# Side-chain swaps in a nanobody against a cytochrome b5-like domain

The target was the cytochrome b5-like heme/steroid binding domain protein of Latilactobacillus fuchuensis.

Target sequence: MNDTIFNQKTLAQFNGQDGQPAYVAVDGIVYDLSAIGPWAGGKHYKGLKAGQDLTDFFANSHHTPKTLKSVPQVGTYQA

Starting nanobody, numbered sequentially along the chain: EVQLVESGGGLVQPGGSLRLSCAASGRTSSLSQMAWFRQAPGQEREFVAGILVRFSATLYADSVRGRFTNSRDNSKNTLYLQMNSLRAEDTAVYYCAALSSGGRGDMENPADYDYWGQGTLVTVSS

A model of the two together, with the target as the first chain:
């Protein structure tokens, strides 16, 4: 069902800027976070942006797998 | 079982614009990704722009980002490439490609696409 394979280069374009959706990779799965306020519209936080593998961030935060269950899965990530 | 036909190529001056179309027919409801590739004389086929059909999300090669716009009309099963600010190095045969649902593929890798059109020539010349 999730047919598309992303890597660091291709995922990086989906960073919420220039009309792009905000995608992140967590544990090998690419998620669409465009509807989640802090990630929408090209917003970014110190050192954290959409378009990246954020597995470590999600492991160390209160934004756990529960949050990711509410957003679409777009594909898989190969680092 | 899926046929792709490109059109809209031609001769254009540098700085000009051109719009390519790729009409898809057959079992198009199962397409998962589509892309434009191009091949200049003596060069390998290179990725230009791709689209995740289900999500309408687009990926661009660095050389065309900001100048080309990739879009799809789902009701007509047609992929478009709007090419603005054309340069001599954009001269190539442009190919439309598609991959069915159930296949897994990197949008930028031509080997991952199952269906190809015959191509349409774009020439950018003074």
């Amino acid at each position: 069902m999730n047919d598309t394979i992303f890597n660091q280069k291709t995922l990086a374009q989906f960073n919420g800027q220039d009309g792009q959706p905000a995608y992140v990779a967590v544990d090998g799965i690419v998620y669409d976070l465009s509807a989640i306020g802090p990630w929408a519209g090209g917003k970014h936080y110190k050192g954290l942006k959409a378009g990246q593998d954020l597995t470590d961030f999600f492991a160390n935060s209160h934004h756990t797998p529960k949050t990711l269950k509410s957003v679409p899965q777009v594909g898989t990530y190969q680092a | 079982e899926v046929q792709l036909v490109e059109s809209g190529g031609g001769l254009v001056q540098p700085g000009g614009s051109l719009r390519l179309s790729c009409a898809a027919s057959g079992r198009t409801s199962s397409l998962s990704q589509m892309a434009w590739f191009r091949q200049a004389p003596g060069q390998e086929r290179e990725f230009v722009a791709g689209i995740l059909v289900r999500f309408s999300a687009t990926l661009y090669a660095d050389s065309v980002r900001g100048r080309f716009t990739n879009s799809r009309d789902n009701s007509k099963n047609t992929l478009y490439l709007q090419m603005n600010s054309l340069r001599a190095e954009d001269t190539a045969v442009y190919y439309c490609a598609a991959l069915s649902s159930g296949g897994r593929g990197d949008m930028e890798n031509p080997a991952d696409y199952d269906y190809w059109g015959q191509g349409t020539l774009v020439t950018v010349s003074s």

Every structure and effect described here was computed, and none rests on a binding measurement.

## The CDR3 and CDR2 loops

The first variant, D106R in CDR3, was predicted to boost binding and became the working design. The aspartate had hydrogen-bonded to target N7, whereas the arginine lay against target I5, a nonpolar residue that plausibly suited its long hydrocarbon stem. Elsewhere, binder A57 gained contact with target Y23, while binder E108 lost its salt bridge to target K9 and its packing on T10. The benefit may therefore have reflected a wider adjustment of the interface.

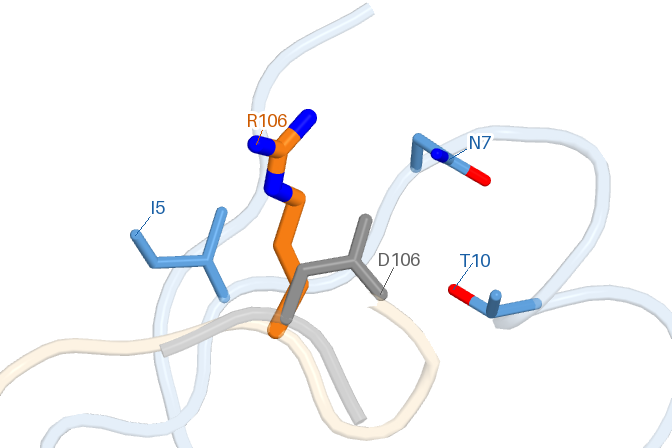
D106R, with the old side chain in gray, the new one in orange, and target I5, N7 and T10 in blue. Each close-up shows one of several predicted models, with close polar atoms joined by dashes; the discussion ignores those that don't recur across predictions.

S56G in CDR2 left predicted binding essentially unchanged, and the serine stayed. Neither residue made a lasting contact with the target, so removing the side chain apparently cost little.

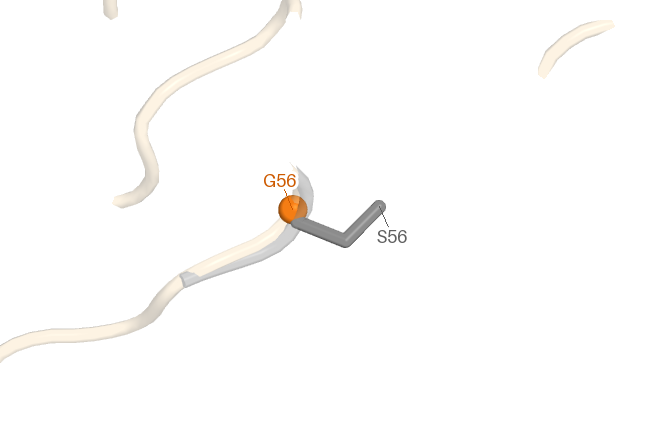
S56G, with no target residue near enough to be drawn.

R106F was strongly disfavored by the calculation. The arginine had rested on target I5, but the phenylalanine variant could not be placed reliably on the target. A nonpolar neighbor did not guarantee that a hydrophobic swap would fit, perhaps because a rigid ring cannot bend as an arginine does.

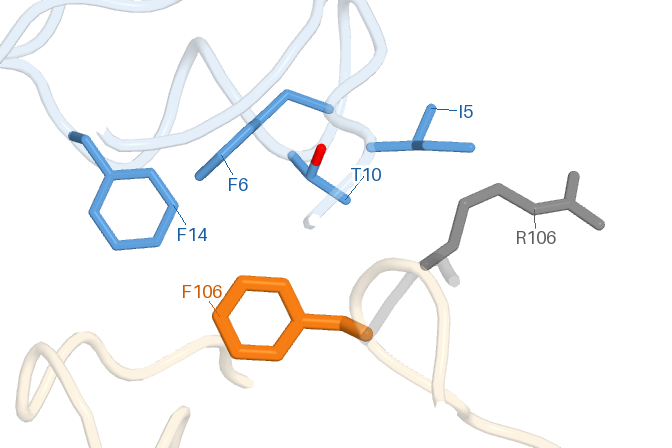
R106F beside target I5, F6, T10 and F14.

With R104K in CDR3, the calculation showed no clear preference, and the arginine was kept. It had packed against target D3 and I5, formed a salt bridge with D3 and hydrogen-bonded to T76. Lysine only grazed D3 and I5. That it did about as well suggested that a long, positively charged side chain near the acidic D3 mattered more than those particular bonds.

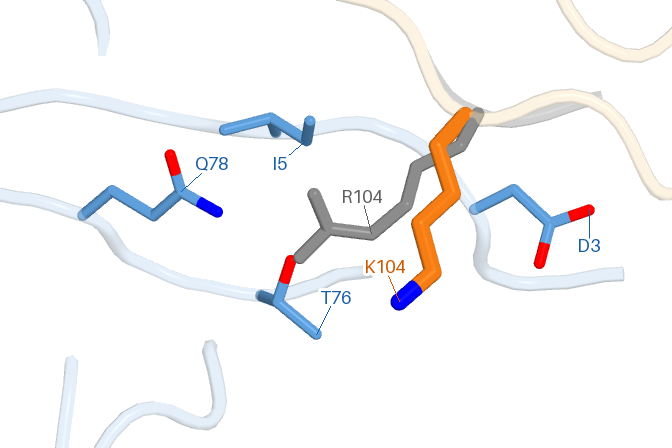
R104K with target D3, I5, T76 and Q78.

The CDR2 swap T58K was predicted to diminish binding. Both residues hydrogen-bonded to target Q20 through the binder's backbone, so the contacts did not explain the loss. Threonine's branched side chain may have helped hold the local backbone in shape.

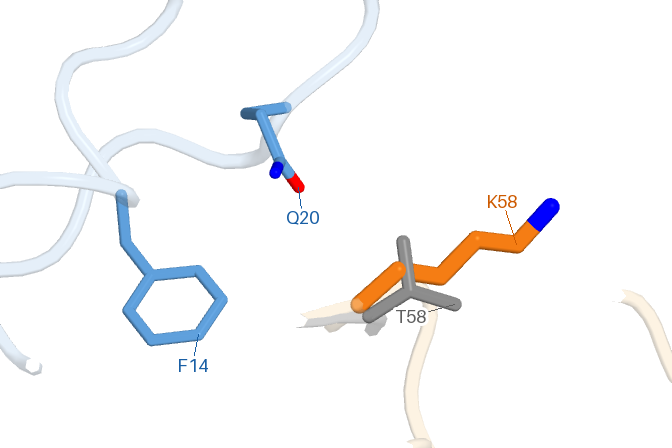
T58K next to target F14 and Q20.

## Around target T10 and V74

A large drop in predicted binding followed E108H in CDR3. In the working design, the glutamate only brushed target N7 and T10. Histidine packed against T10, but the neighboring binder residue M107 lost its contacts with target T4 and F14. The new contact seemed a poor exchange for the methionine's packing.

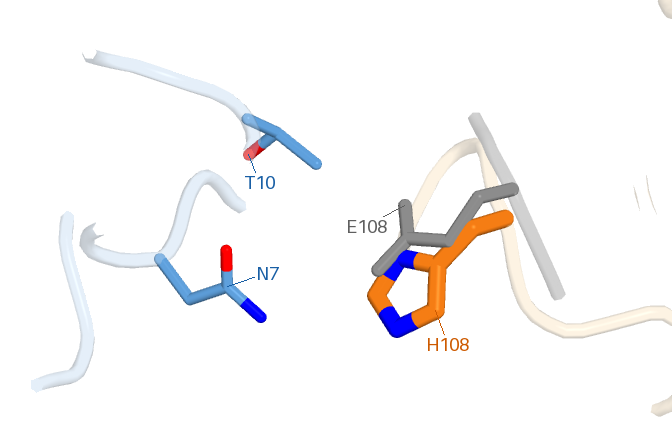
E108H near target N7 and T10.

The calculation disfavored F55L in CDR2. Phenylalanine had reached target N2 and V74, while leucine kept only V74, and binder A57 also lost contact with target Y23. The broad aromatic ring probably covered this surface better than a smaller aliphatic group could.

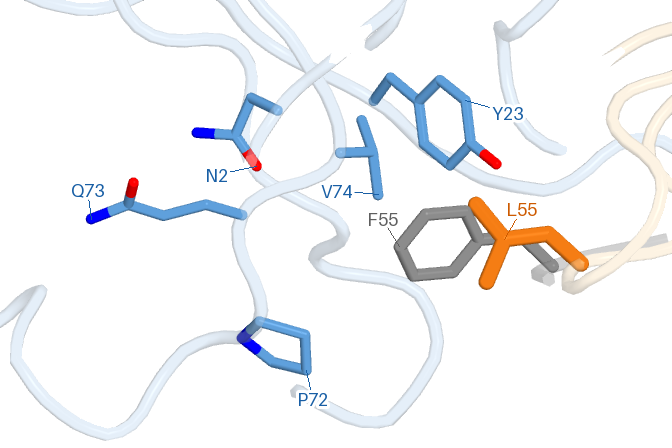
F55L among target N2, Y23, P72, Q73 and V74.

E108S was predicted to diminish binding sharply. Serine did not keep even the glutamate's light contact with target N7 and T10, and binder M107 again came away from target T4 and F14. Since very different replacements had the same side effect, E108 may have helped position the loop that presents M107. A residue can matter while hardly touching the target.

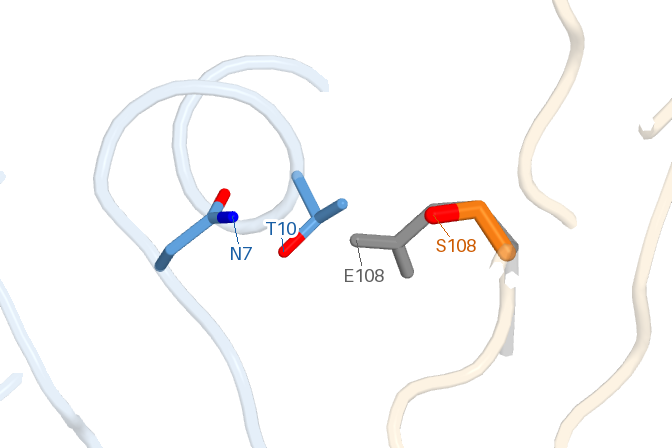
E108S near target N7 and T10.

## Along the target's N-terminal segment

S32N in CDR1 was neither favored nor disfavored, so the working design retained serine. A glancing contact with target N2 gave way to equally light ones with D3 and T4. Either small polar residue appeared acceptable at this edge of the interface.

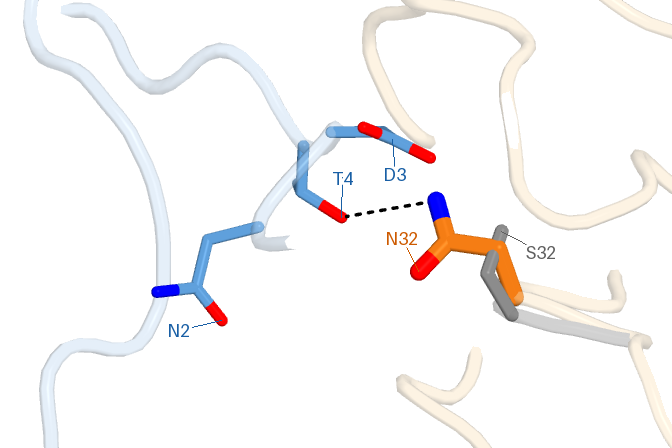
S32N alongside target N2, D3 and T4.

G105M in CDR3 was heavily disfavored by the calculation. Glycine had formed backbone-to-backbone hydrogen bonds with target D3 and I5, and methionine preserved them, leaving no lost bond to blame. Glycine can adopt backbone angles that are costly for other residues, so the added side chain may have strained the loop.

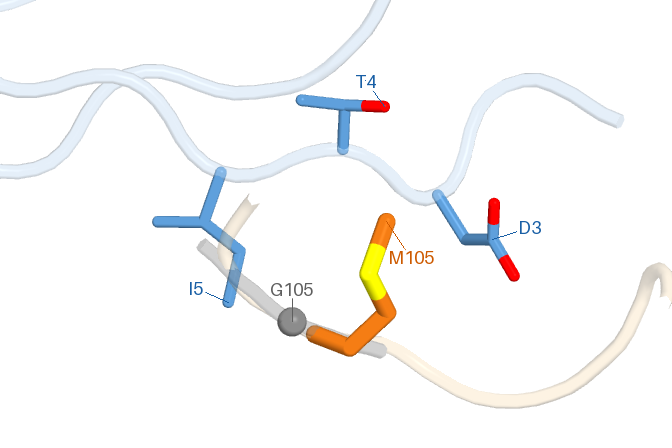
G105M against target D3, T4 and I5.

R104H was predicted to diminish binding. Histidine made only faint contact with target D3 and I5, without the arginine's salt bridge to D3 or hydrogen bond to T76. Lysine had given up the same bonds with no clear penalty, so histidine's shorter reach and mostly neutral state were likelier causes.

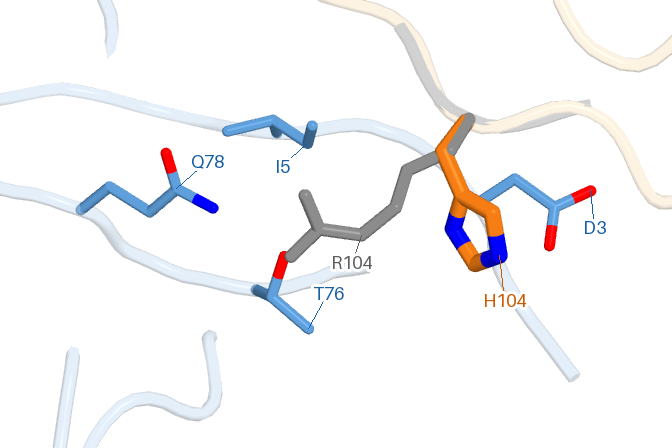
R104H with target D3, I5, T76 and Q78.

## The F14 patch and the nearby strand

For A57E in CDR2, predicted binding fell steeply. Alanine had nestled against target F14, P21 and Y23, whereas the glutamate variant yielded no dependable model of the complex. A methyl group suits a close, largely nonpolar patch, and a longer, charged side chain would probably be both crowded and deprived of water there.

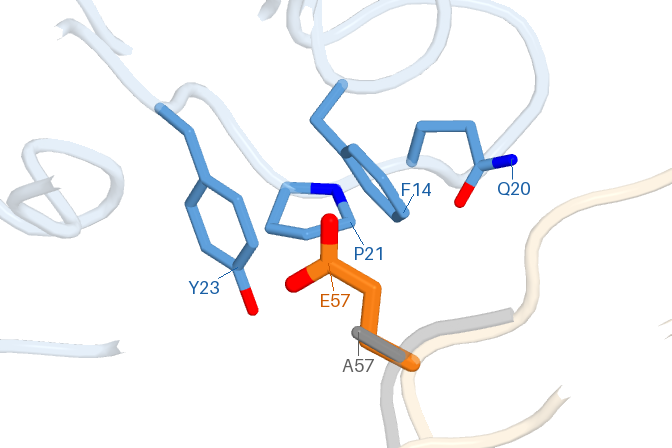
A57E laid onto the earlier design's pose, with target F14, Q20, P21 and Y23.

Q33Y in CDR1 was disfavored by the calculation. The glutamine had hydrogen-bonded to target T4, which the tyrosine scarcely reached. Binder R106 gained a hydrogen bond to target Q78, but the variant still lost ground. A flexible amide seemed a better partner for T4 than a bulky ring.

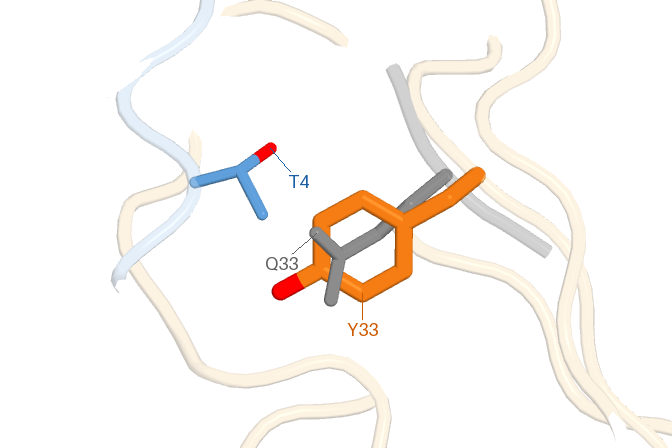
Q33Y beside target T4.

The calculation also disfavored G105Y, though less severely than G105M. Tyrosine kept the backbone pairing with target D3 and I5 and added packing against N2, while binder R106 picked up a hydrogen bond to target Q78. These additions may have offset part of the cost of replacing glycine, but more contacts did not make a better design.

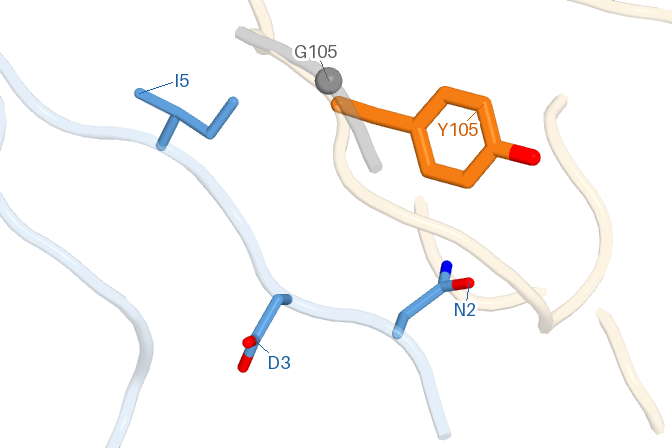
G105Y with target N2, D3 and I5.

L59R in CDR2 was predicted to diminish binding greatly. Leucine had sat against target T10, Q13 and F14, and with arginine no trustworthy bound arrangement emerged. As at position 57, the likely problem was a long, charged side chain forced into a place that suited compact, nonpolar packing.

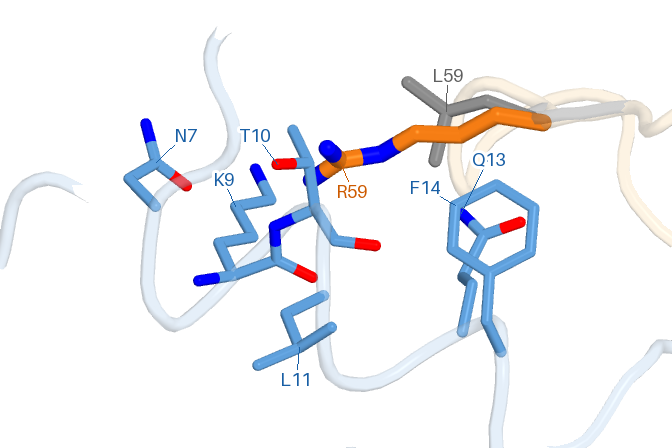
L59R laid onto the earlier design's pose, with target N7, K9, T10, L11, Q13 and F14.

## Around the target's I5–F6 strand

The calculation strongly disfavored R104Y. Arginine had lain across target D3 and I5 and reached T76, but the tyrosine variant's position on the target was too uncertain to assign contacts. The swap removed the charge and introduced a stiff, wide ring, and either could have contributed.

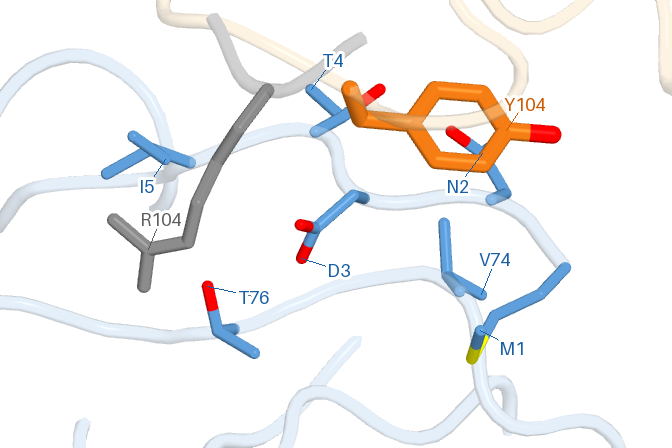
R104Y laid onto the earlier design's pose, with target M1, N2, D3, T4, I5, V74 and T76.

Predicted binding was also diminished by R104N. Asparagine still packed on target I5, but lacked the arginine's interactions with D3 and T76. Like histidine, it offered polarity without the length or full positive charge shared by arginine and lysine.

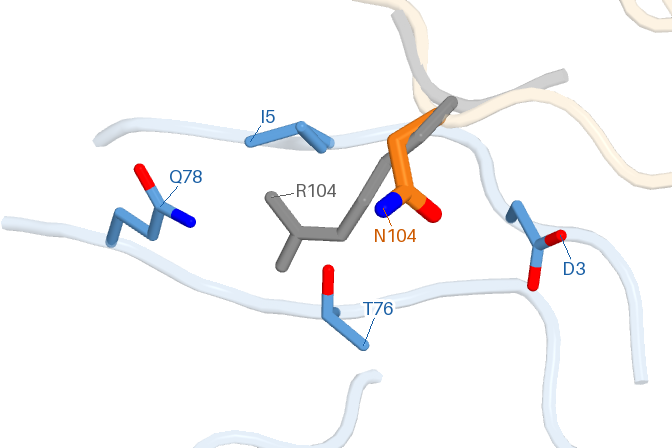
R104N with target D3, I5, T76 and Q78.

L52I in CDR2 was favored by the calculation and joined D106R in the working design. Leucine had packed on target T4, and isoleucine kept that contact while also reaching F6. The two residues are the same size but branch at different points, so shape probably made the difference. Other contacts shifted too: binder S32 packed on target D3, binder S101 hydrogen-bonded to D3, and binder F55 met target P72, although binder A57 lost contact with target P21.

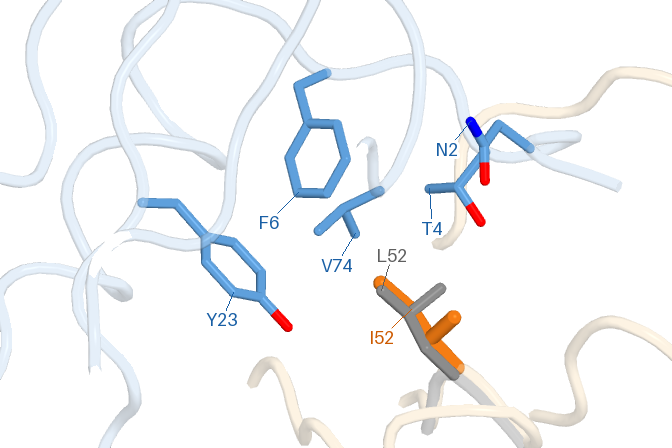
L52I among target N2, T4, F6, Y23 and V74.

Made on this new background, R104T was predicted to diminish binding, and the arginine stayed. It had packed on target I5 and T76 and hydrogen-bonded to T76, while the short threonine touched D3 and I5 instead. Binder S32, S101 and G102 all lost their contacts with target D3. A long, charged residue at 104 may thus also have supported the surrounding hold on D3.

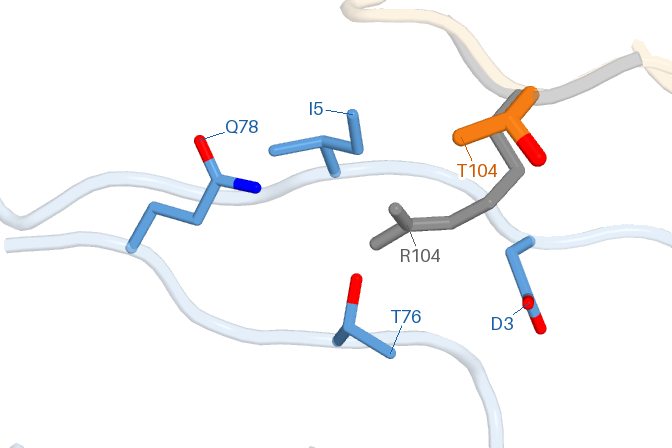
R104T with target D3, I5, T76 and Q78.

## What the predictions favor against this target

The best design carried L52I+D106R. Its predicted binding was far better than that of the starting nanobody, although the modelled interface was only moderately confident.

Final sequence: EVQLVESGGGLVQPGGSLRLSCAASGRTSSLSQMAWFRQAPGQEREFVAGIIVRFSATLYADSVRGRFTNSRDNSKNTLYLQMNSLRAEDTAVYYCAALSSGGRGRMENPADYDYWGQGTLVTVSS

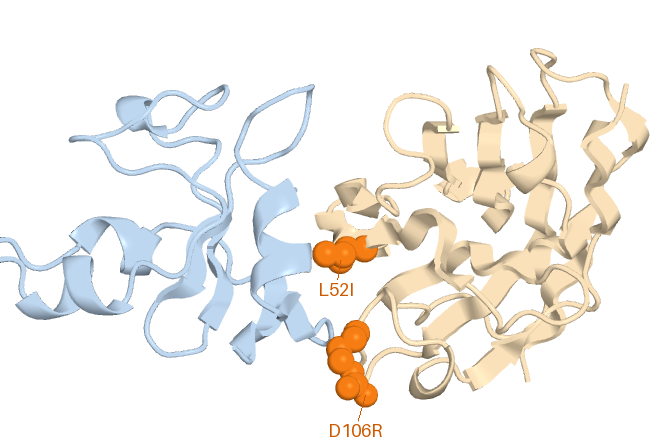
The whole final complex, with the target in pale blue, the binder in pale orange and the side chains that differ from the start as orange spheres.

Along the target's N-terminal segment, the predictions favored close backbone pairing with polar support. Binder G105 paired with target D3 and I5, and glycine did better there than either larger residue tried. Binder S32, S101 and G102 hydrogen-bonded to target D3, and binder Q33 to target T4. Position 104 did best with a long, flexible, positive side chain, either arginine or lysine. At 106, arginine lying on target I5 was preferred to aspartate and phenylalanine.

The rest of the interface called mainly for well-fitted nonpolar side chains: isoleucine at 52 against target T4 and F6, an aromatic ring at 55 against P72 and V74, a small alanine at 57 against Y23, and leucine at 59 against T10, Q13 and F14. Binder M107 packed on target T4 and F14, apparently with help from the glutamate at 108. The backbones of binder T58 and Y60 bonded to target Q20 and Q13, respectively, with threonine preferred to lysine at 58.

The swaps tried at 32 and 56 made little difference. Those to avoid, by these predictions, were long charged residues at 57 or 59, bulk at 105, aromatic rings at 33, 104 or 106, short neutral residues at 104, and loss of the glutamate at 108.